The target is a lysozyme inhibitor LprI family protein from Priestia megaterium.

Target sequence: MDTQTKASEVQPVNDQIDGDRRQASGANYQMWDKVLNDIYGELKNQLPASEMNDLKIKQRQWIKDRDAASQKELKEAGGGTLAYAEEARILHEMTRERCYELVTYYMK

Starting nanobody, numbered sequentially along its chain: DVQLQESGGGLVQAGGSLRLSCAASGSTLRGAVVGWWRQAPGKEREFVARIFNEVDTALADSVKGRFTISIDSAENTLALQMNRLKPEDTAVYYCFALINGLYWGQGTQVTVSS

This is the structural model for those sequences.
């Protein structure tokens, strides 16, 4: 089995400028996005076809909702380095929460 | 740095029992979703059981009534009690933990002979 079992190699955000905070949050988002895709793939192997079709529709909508929420945060923060750091934080946090939601609701 | 180590696998006659353990280091299992997946030769991995916050458990239909999942918080270990084993339970069993990432153990072989 050739699996990518490492979940995170990213250090916590340091106390430097907003650019460093955004980069660390982006890496965390990328890691959780990979975890989300891994969870989704395992559910695809296990769920009955009708339940998986429903999840697929919900996941497509969830992606749209996540992107809209992060864009709203970017717009409300007025642009610039701080706004991009907040956008990355939203992407990271929503994706992590979705991983927990999928595992707790669908791994039954 | 989180690491998971399984133990307790082996060869057992159908109808027998085994207890698998998964020791976690580098993070507490408190607040995590932890559980077991298994993979038989030539098949996709399949869900076996998981536990969240020590009380919220779920087991696959194929193992309900035969398997029990638990956490020992003091020892930071996850356990899977497997009773009335059948040949179709033969697989490599993997511990997983969702904490600040998704972590997998290296697996432990369970072989159930008829």
């Amino acid at each position: 089995m050739d699996t990518q079992t490492k979940a995170s190699e990213v250090q916590p955000v340091n106390d430097q400028i907003d650019g460093d905070r955004r980069q660390a949050s982006g890496a965390n988002y990328q890691m959780w996005d990979k975890v989300l895709n891994d969870i989704y793939g395992e559910l695809k192997n296990q769920l009955p076809a009708s339940e998986m079709n429903d999840l697929k529709i919900k996941q497509r909508q969830w992606i749209k909702d996540r992107d809209a929420a992060s864009q709203k945060e970017l717009k409300e923060a007025g642009g610039g380095t701080l706004a991009y750091a907040e956008e990355a934080r939203i992407l990271h946090e929503m994706t992590r929460e979705r991983c927990y939601e999928l595992v707790t609701y669908y791994m039954k | 740095d989180v690491q998971l180590q399984e133990s307790g696998g082996g060869l057992v006659q159908a109808g027998g029992s085994l207890r698998l353990s998964c020791a976690a280091s580098g993070s507490t299992l408190r607040g995590a979703v932890v559980g077991w997946w298994r993979q038989a030769p030539g098949k996709e991995r399949e869900f076996v059981a998981r536990i969240f916050n020590e009380v919220d458990t779920a087991l696959a239909d194929s193992v309900k009534g035969r398997f029990t999942i638990s956490i020992d918080s003091a020892e930071n270990t996850l356990a899977l009690q497997m009773n009335r084993l059948k040949p179709e339970d033969t697989a490599v069993y993997y511990c997983f933990a969702l904490i600040n990432g998704l972590y997998w153990g290296q697996g432990t072989q369970v072989t159930v002979s008829s």

Every structure and outcome here is a computer prediction, with nothing measured in a lab.

## Trial 1: Position 99

Is I99D predicted to help binding, hurt it, or be neutral? It helps. In the binder's CDR3, Ile99 hydrogen-bonds through its backbone to target Tyr100, whereas Asp99 only grazes that residue. Elsewhere, binder Phe47 gains a backbone hydrogen bond to target Gln46, so the benefit may come from a shift in how the binder sits. This variant becomes the parent, the best design so far and the basis for further edits.

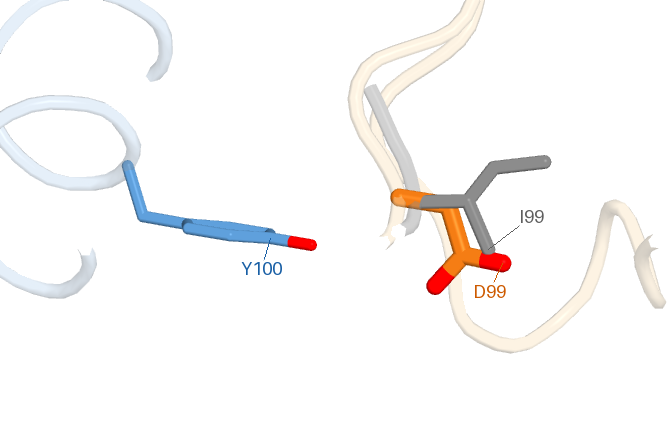
I99D beside target Tyr100, with the old side chain in gray, the new one in orange and the target in blue. Only one of the repeated predictions is pictured each time, with dashes for its possible hydrogen bonds; only those that persist from model to model count as bonds in the text.

## Trial 2: Positions 52 and 98

True or false: F52I/L98I would cost the binder some binding? False; it is predicted to gain binding. In CDR2, Phe52 rests on target Thr104, while Ile52 also reaches Val103. In CDR3, Ile98 keeps leucine's contacts with target Trp32 and Ile39 but gives up Cys99, Tyr100 and Val103, including a backbone hydrogen bond to Tyr100. Binder Leu102 gains contact with target Asp38, and binder Arg50 stops packing against Thr104. This trial cannot divide the credit, and both edits are kept.

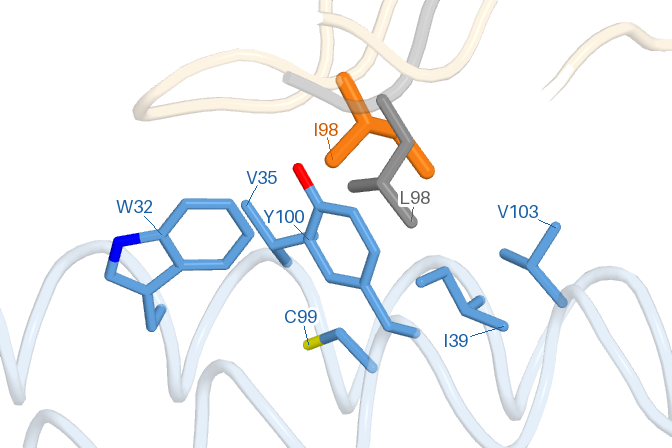
L98I among target Trp32, Val35, Ile39, Cys99, Tyr100 and Val103.

## Trial 3: Position 57

Relative to the parent, would T57I be expected to raise or lower binding? Neither; binding would likely stay about the same. Neither threonine nor isoleucine makes a lasting target contact at this CDR2 position, which may be why the swap matters little. The parent keeps Thr57.

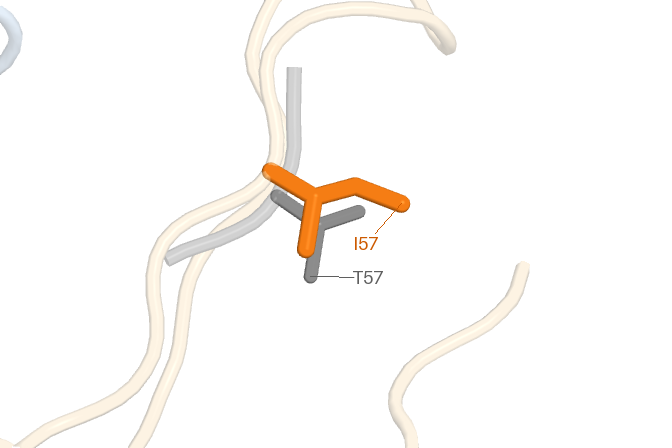
T57I, with no target residue close enough to be drawn.

## Trial 4: Position 100

How would you rate N100L: helpful, harmful or neutral? Harmful, according to the prediction. In CDR3, both Asn100 and Leu100 only brush target Met31 and Trp32, so the more hydrophobic side chain adds no firm packing. Binder Trp104 also loses its contact with target Glu42, suggesting that the edit disturbs a nearby part of the interface. Asn100 stays.

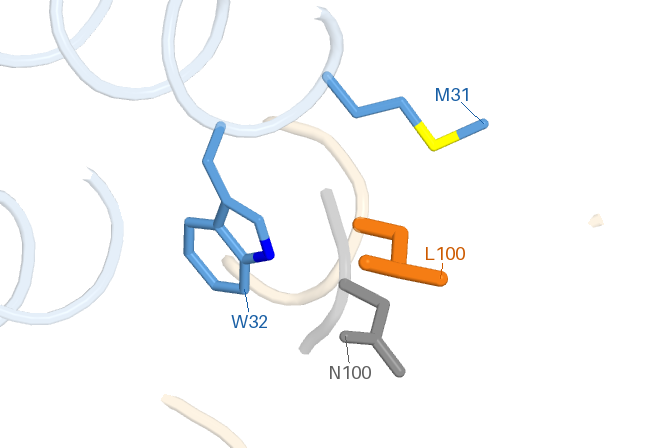
N100L beside target Met31 and Trp32.

## Trial 5: Positions 58 and 101

True or false: A58E/G101W would weaken binding? True; predicted binding falls sharply. In the parent, CDR2 Ala58 lies against target Lys108, and CDR3 Gly101 skims target Met31, Trp32 and Val35. The variant cannot be placed reliably on the target, so its contacts are unknown. Tryptophan may be too bulky for the space glycine occupies, but either edit could be responsible. Neither is kept.

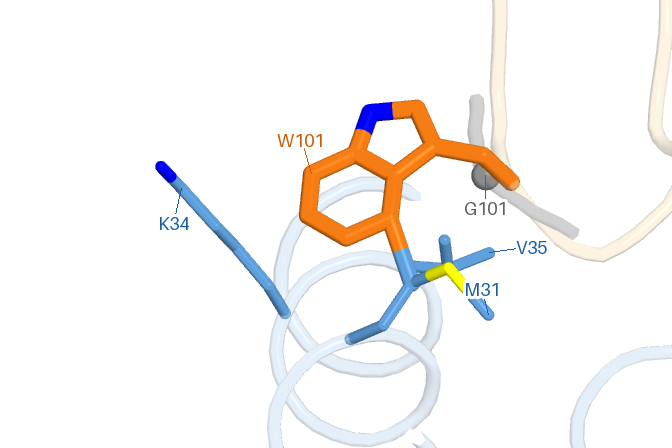
G101W near target Met31, Lys34 and Val35.

## Trial 6: Position 52

Would I52Y be expected to raise or lower binding compared with the parent? Lower it, most likely, and by a lot. Binder Ile52 fits against target Val103 and Thr104, while the tyrosine variant finds no dependable binding position. The similarly sized phenylalanine is accommodated in the starting design, so bulk alone is an incomplete explanation. The added hydroxyl may be hard to bury, or a ring may fit poorly in the current parent. Ile52 stays.

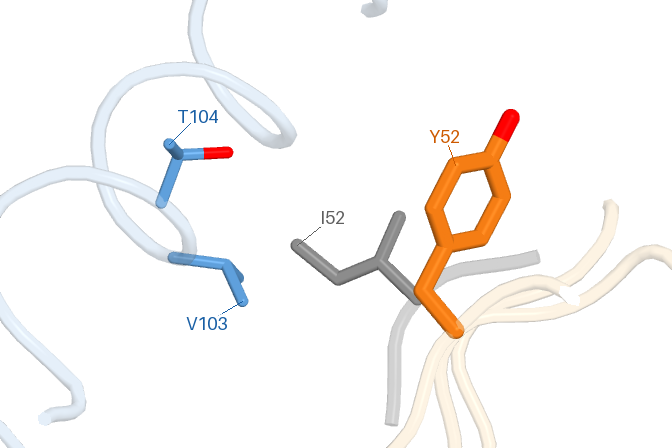
I52Y laid onto the parent's pose, beside target Val103 and Thr104.

## Trial 7: Position 54

Does E54G help, hurt or make no difference? It helps predicted binding. Neither Glu54 nor Gly54 in CDR2 holds a steady contact with the target, so the contacts do not explain the gain. Removing a negative charge or allowing the loop to turn more freely might contribute. Gly54 is carried forward.

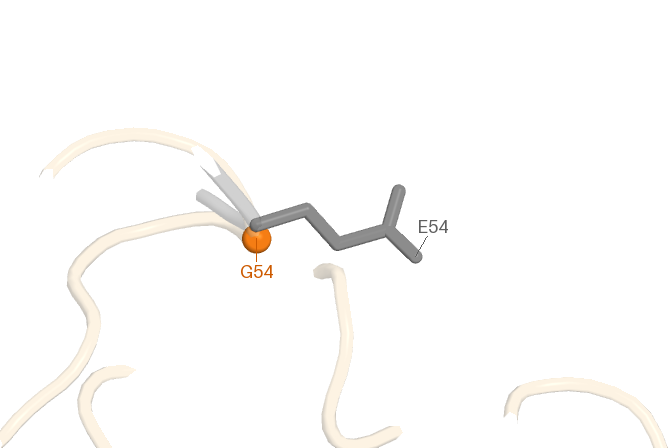
E54G, with no target residue near enough to show.

## Trial 8: Position 50

True or false: R50I would cost the binder some of its hold on the target? True, and the predicted loss is large. Arg50 in CDR2 leans on target Val103 and hydrogen-bonds to the backbone of target Thr104 and Met107. The variant yields no trustworthy complex. Isoleucine's side chain is shorter and cannot donate hydrogen bonds, which probably removes an anchor at the end of this target helix. Arg50 stays.

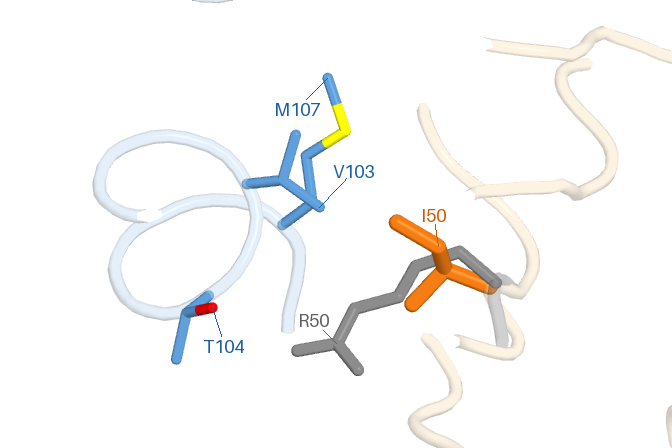
R50I laid onto the parent's pose, with target Val103, Thr104 and Met107.

## Trial 9: Position 98

Should I98A raise or lower binding relative to the parent? It is expected to lower it greatly. Binder Ile98 nestles against the hydrophobic side chains of target Trp32 and Ile39, and with alanine the binder's placement becomes uncertain. A lone methyl group probably cannot reach both residues and leaves a gap. The edit is dropped.

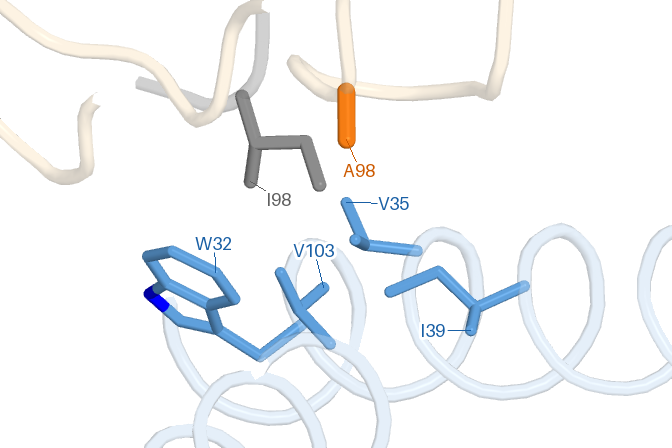
I98A among target Trp32, Val35, Ile39 and Val103.

## Trial 10: Positions 52 and 102

Is I52M/L102N helpful, harmful or neutral? Very harmful to modelled binding. In the parent, binder Ile52 touches target Tyr100, Val103 and Thr104, while Leu102 in CDR3 touches target Val35 and Asp38. No reliable arrangement emerges for the variant. Methionine is more flexible than isoleucine and asparagine more polar than leucine, but this pair cannot show which change matters. Both are discarded.

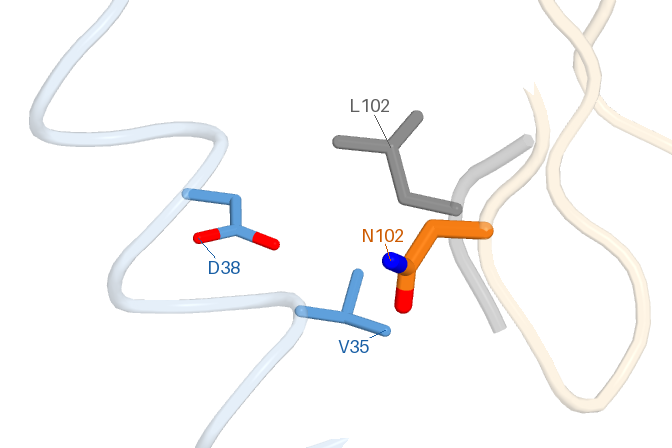
L102N laid onto the parent's pose, beside target Val35 and Asp38.

## Trial 11: Position 98

True or false: I98L would give up some binding? True; much of the predicted binding is lost. Binder Ile98 contacts target Trp32 and Ile39, whereas Leu98 contacts Trp32 and Tyr100. Binder Arg50 also loses its hydrogen bond to the backbone of target Thr104, and binder Ile52 loses target Tyr100 and Val103.

Leucine and isoleucine differ only in branching, so shape here appears to influence how CDR2 sits as well. This reversal supports a role for L98I in trial 2, though it does not show what F52I does alone. Ile98 stays.

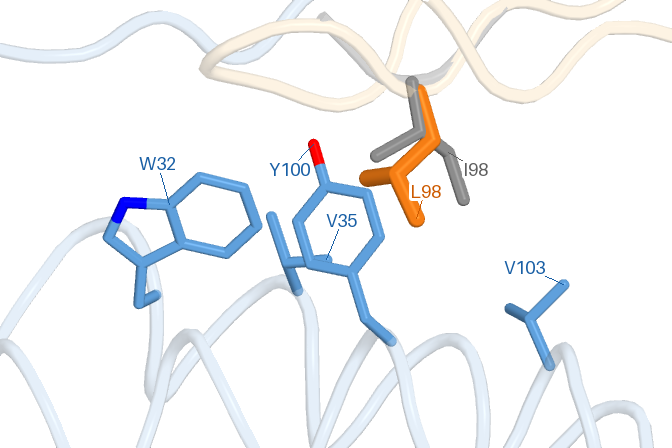
I98L with the parent laid onto the variant's pose, near target Trp32, Val35, Tyr100 and Val103.

## Trial 12: Position 102

Would L102N alone be expected to raise or lower binding? Lower it steeply, in all likelihood. Binder Leu102 lies against target Val35 and Asp38, and the asparagine variant has no convincing position on the target. A polar amide is probably a poor substitute for leucine's nonpolar surface. This edit is enough to produce a loss like that in trial 10, leaving the effect of I52M unknown. Leu102 stays.

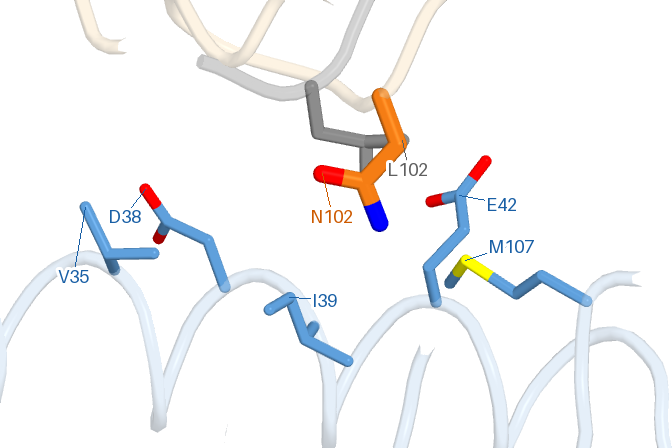
L102N with target Val35, Asp38, Ile39, Glu42 and Met107.

## Trial 13: Positions 53 and 58

How does N53R/A58G rate: a help, a hindrance or neutral? A hindrance to predicted binding. In CDR2, Asn53 hardly meets target Tyr100, while Arg53 both packs against it and hydrogen-bonds to it. However, binder Ile52 loses its own contact with that tyrosine, and Gly58 lacks the contact that Ala58 makes with target Lys108. The losses seem to outweigh the new bond, although neither edit is tested alone. Neither is kept.

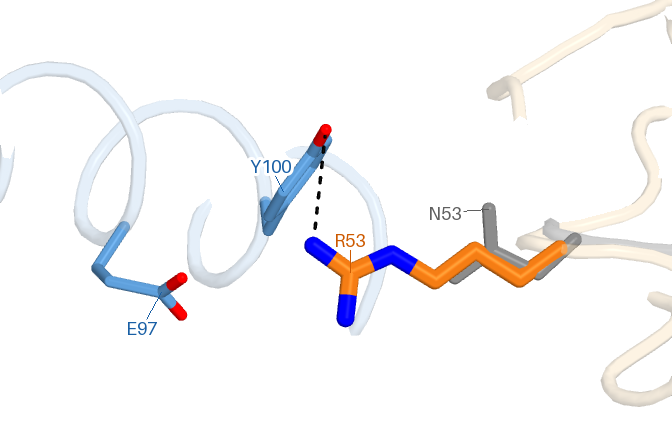
N53R near target Glu97 and Tyr100.

## Trial 14: Position 102

True or false: L102I would reduce binding? True; computed binding drops, though less than with asparagine. Binder Leu102 reaches both target Val35 and Asp38, but Ile102 reaches only Asp38. Staying hydrophobic seems to preserve part of the fit, while leucine's branch, farther from the backbone, may suit this helix surface better. The parent is unchanged.

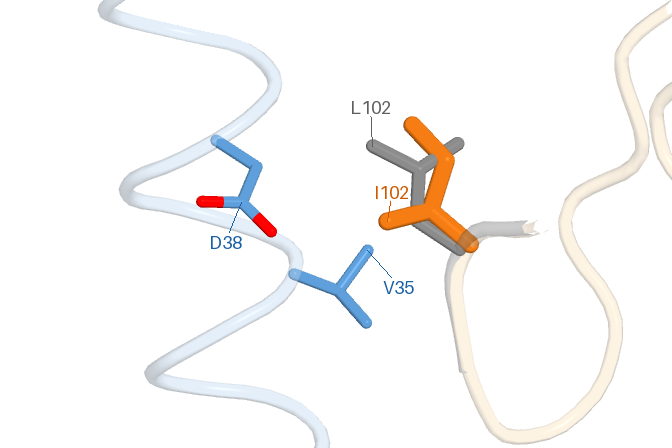
L102I beside target Val35 and Asp38.

## Trial 15: Positions 58 and 102

Against the parent, is A58H/L102T likely to raise or lower binding? It is predicted to lower it severely. Binder Ala58 contacts target Lys108 and binder Leu102 contacts target Val35 and Asp38, but the variant's placement is too uncertain to assign contacts. A loss from short, polar threonine would agree with the other results at position 102, although histidine may contribute too. Both edits are dropped.

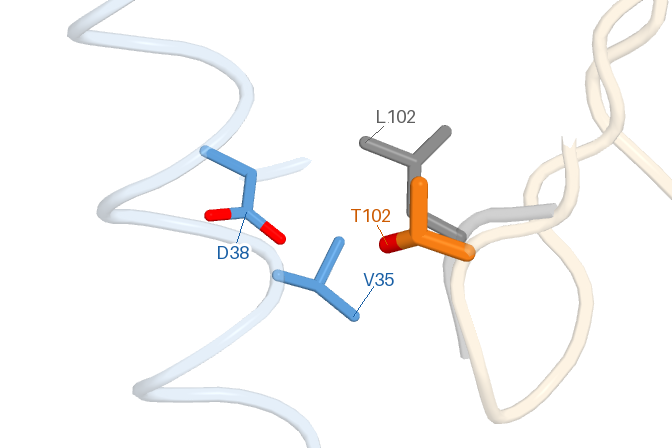
L102T laid onto the parent's pose, near target Val35 and Asp38.

## Trial 16: Position 31

Does G31V help, hurt or come out neutral? It comes out about neutral in the prediction. Gly31 in CDR1 has only a glancing contact with target Tyr100, and Val31 has no consistent one, so there seems to be little to lose or gain. The parent keeps Gly31.

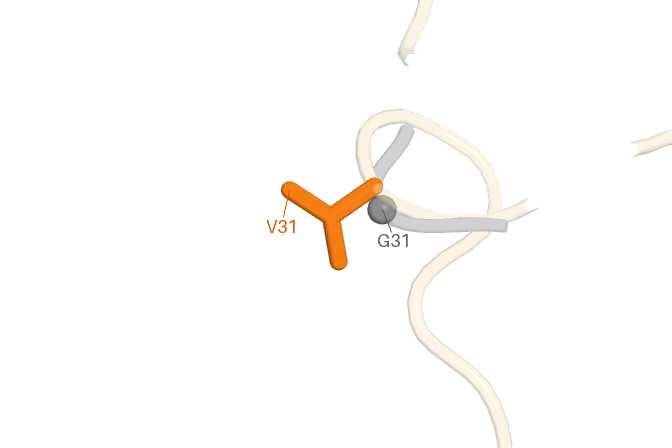
G31V, with no target residue close enough to appear.

## Trial 17: Positions 30 and 33

True or false: R30S/V33I would cost the binder some binding? False; predicted binding improves. In CDR1, neither Arg30 nor Ser30 steadily touches the target, and Ile33 meets the same target residues as Val33, namely Tyr100 and Val103. Isoleucine's extra carbon may fill that space more snugly, but removing arginine's charge could also matter. Both edits are carried forward.

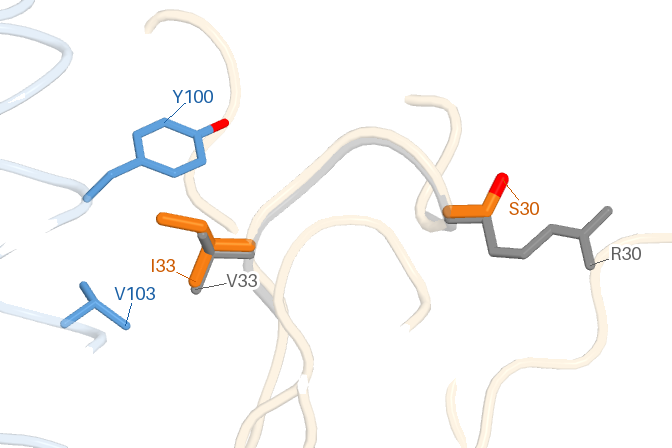
R30S/V33I, shown with target Tyr100 and Val103.

## What this target wants

The best design overall carries R30S/V33I/F52I/E54G/L98I/I99D. Its predicted binding is far better than that of the starting nanobody, and its interface is modelled with moderate confidence.

Final sequence: DVQLQESGGGLVQAGGSLRLSCAASGSTLSGAIVGWWRQAPGKEREFVARIINGVDTALADSVKGRFTISIDSAENTLALQMNRLKPEDTAVYYCFAIDNGLYWGQGTQVTVSS

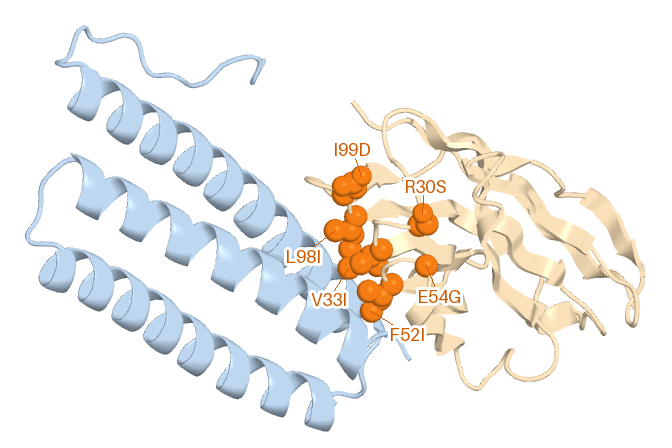
The whole final complex, with the target in pale blue, the binder in pale orange and the side chains that differ from the start as orange spheres.

The predictions favor closely fitting aliphatic side chains on two helical patches of the target. On one, binder Ile98 meets target Trp32 and Ile39, and binder Leu102 meets target Asp38, as well as Val35 in earlier parents. Even exchanging leucine and isoleucine is unfavorable at either position. On the other patch, binder Ile33 and Ile52, each introduced alongside another edit, cover target Tyr100 and Val103. Next to them, the predictions favor the long hydrogen-bond donor Arg50, which reaches the backbone of target Thr104 and Met107.

Around these, binder Asn100 ends up against target Met31 and hydrogen-bonded to Trp32, and binder Ala58 rests on target Lys108. The binder's framework contributes too, although no trial tests it. Its aromatic Trp37, Phe47 and Trp104 together cover target Glu42, Gln46, Met107 and Lys108, its Glu44 touches target Asn45, and its Arg45 forms a salt bridge with target Glu42.

The predictions also favor Gly54 and Asp99 in the binder, despite little or no direct contact. They argue against isoleucine at binder position 50, tyrosine at 52 and leucine at 100, and against shrinking Ile98, making Leu102 polar or changing the branching of either.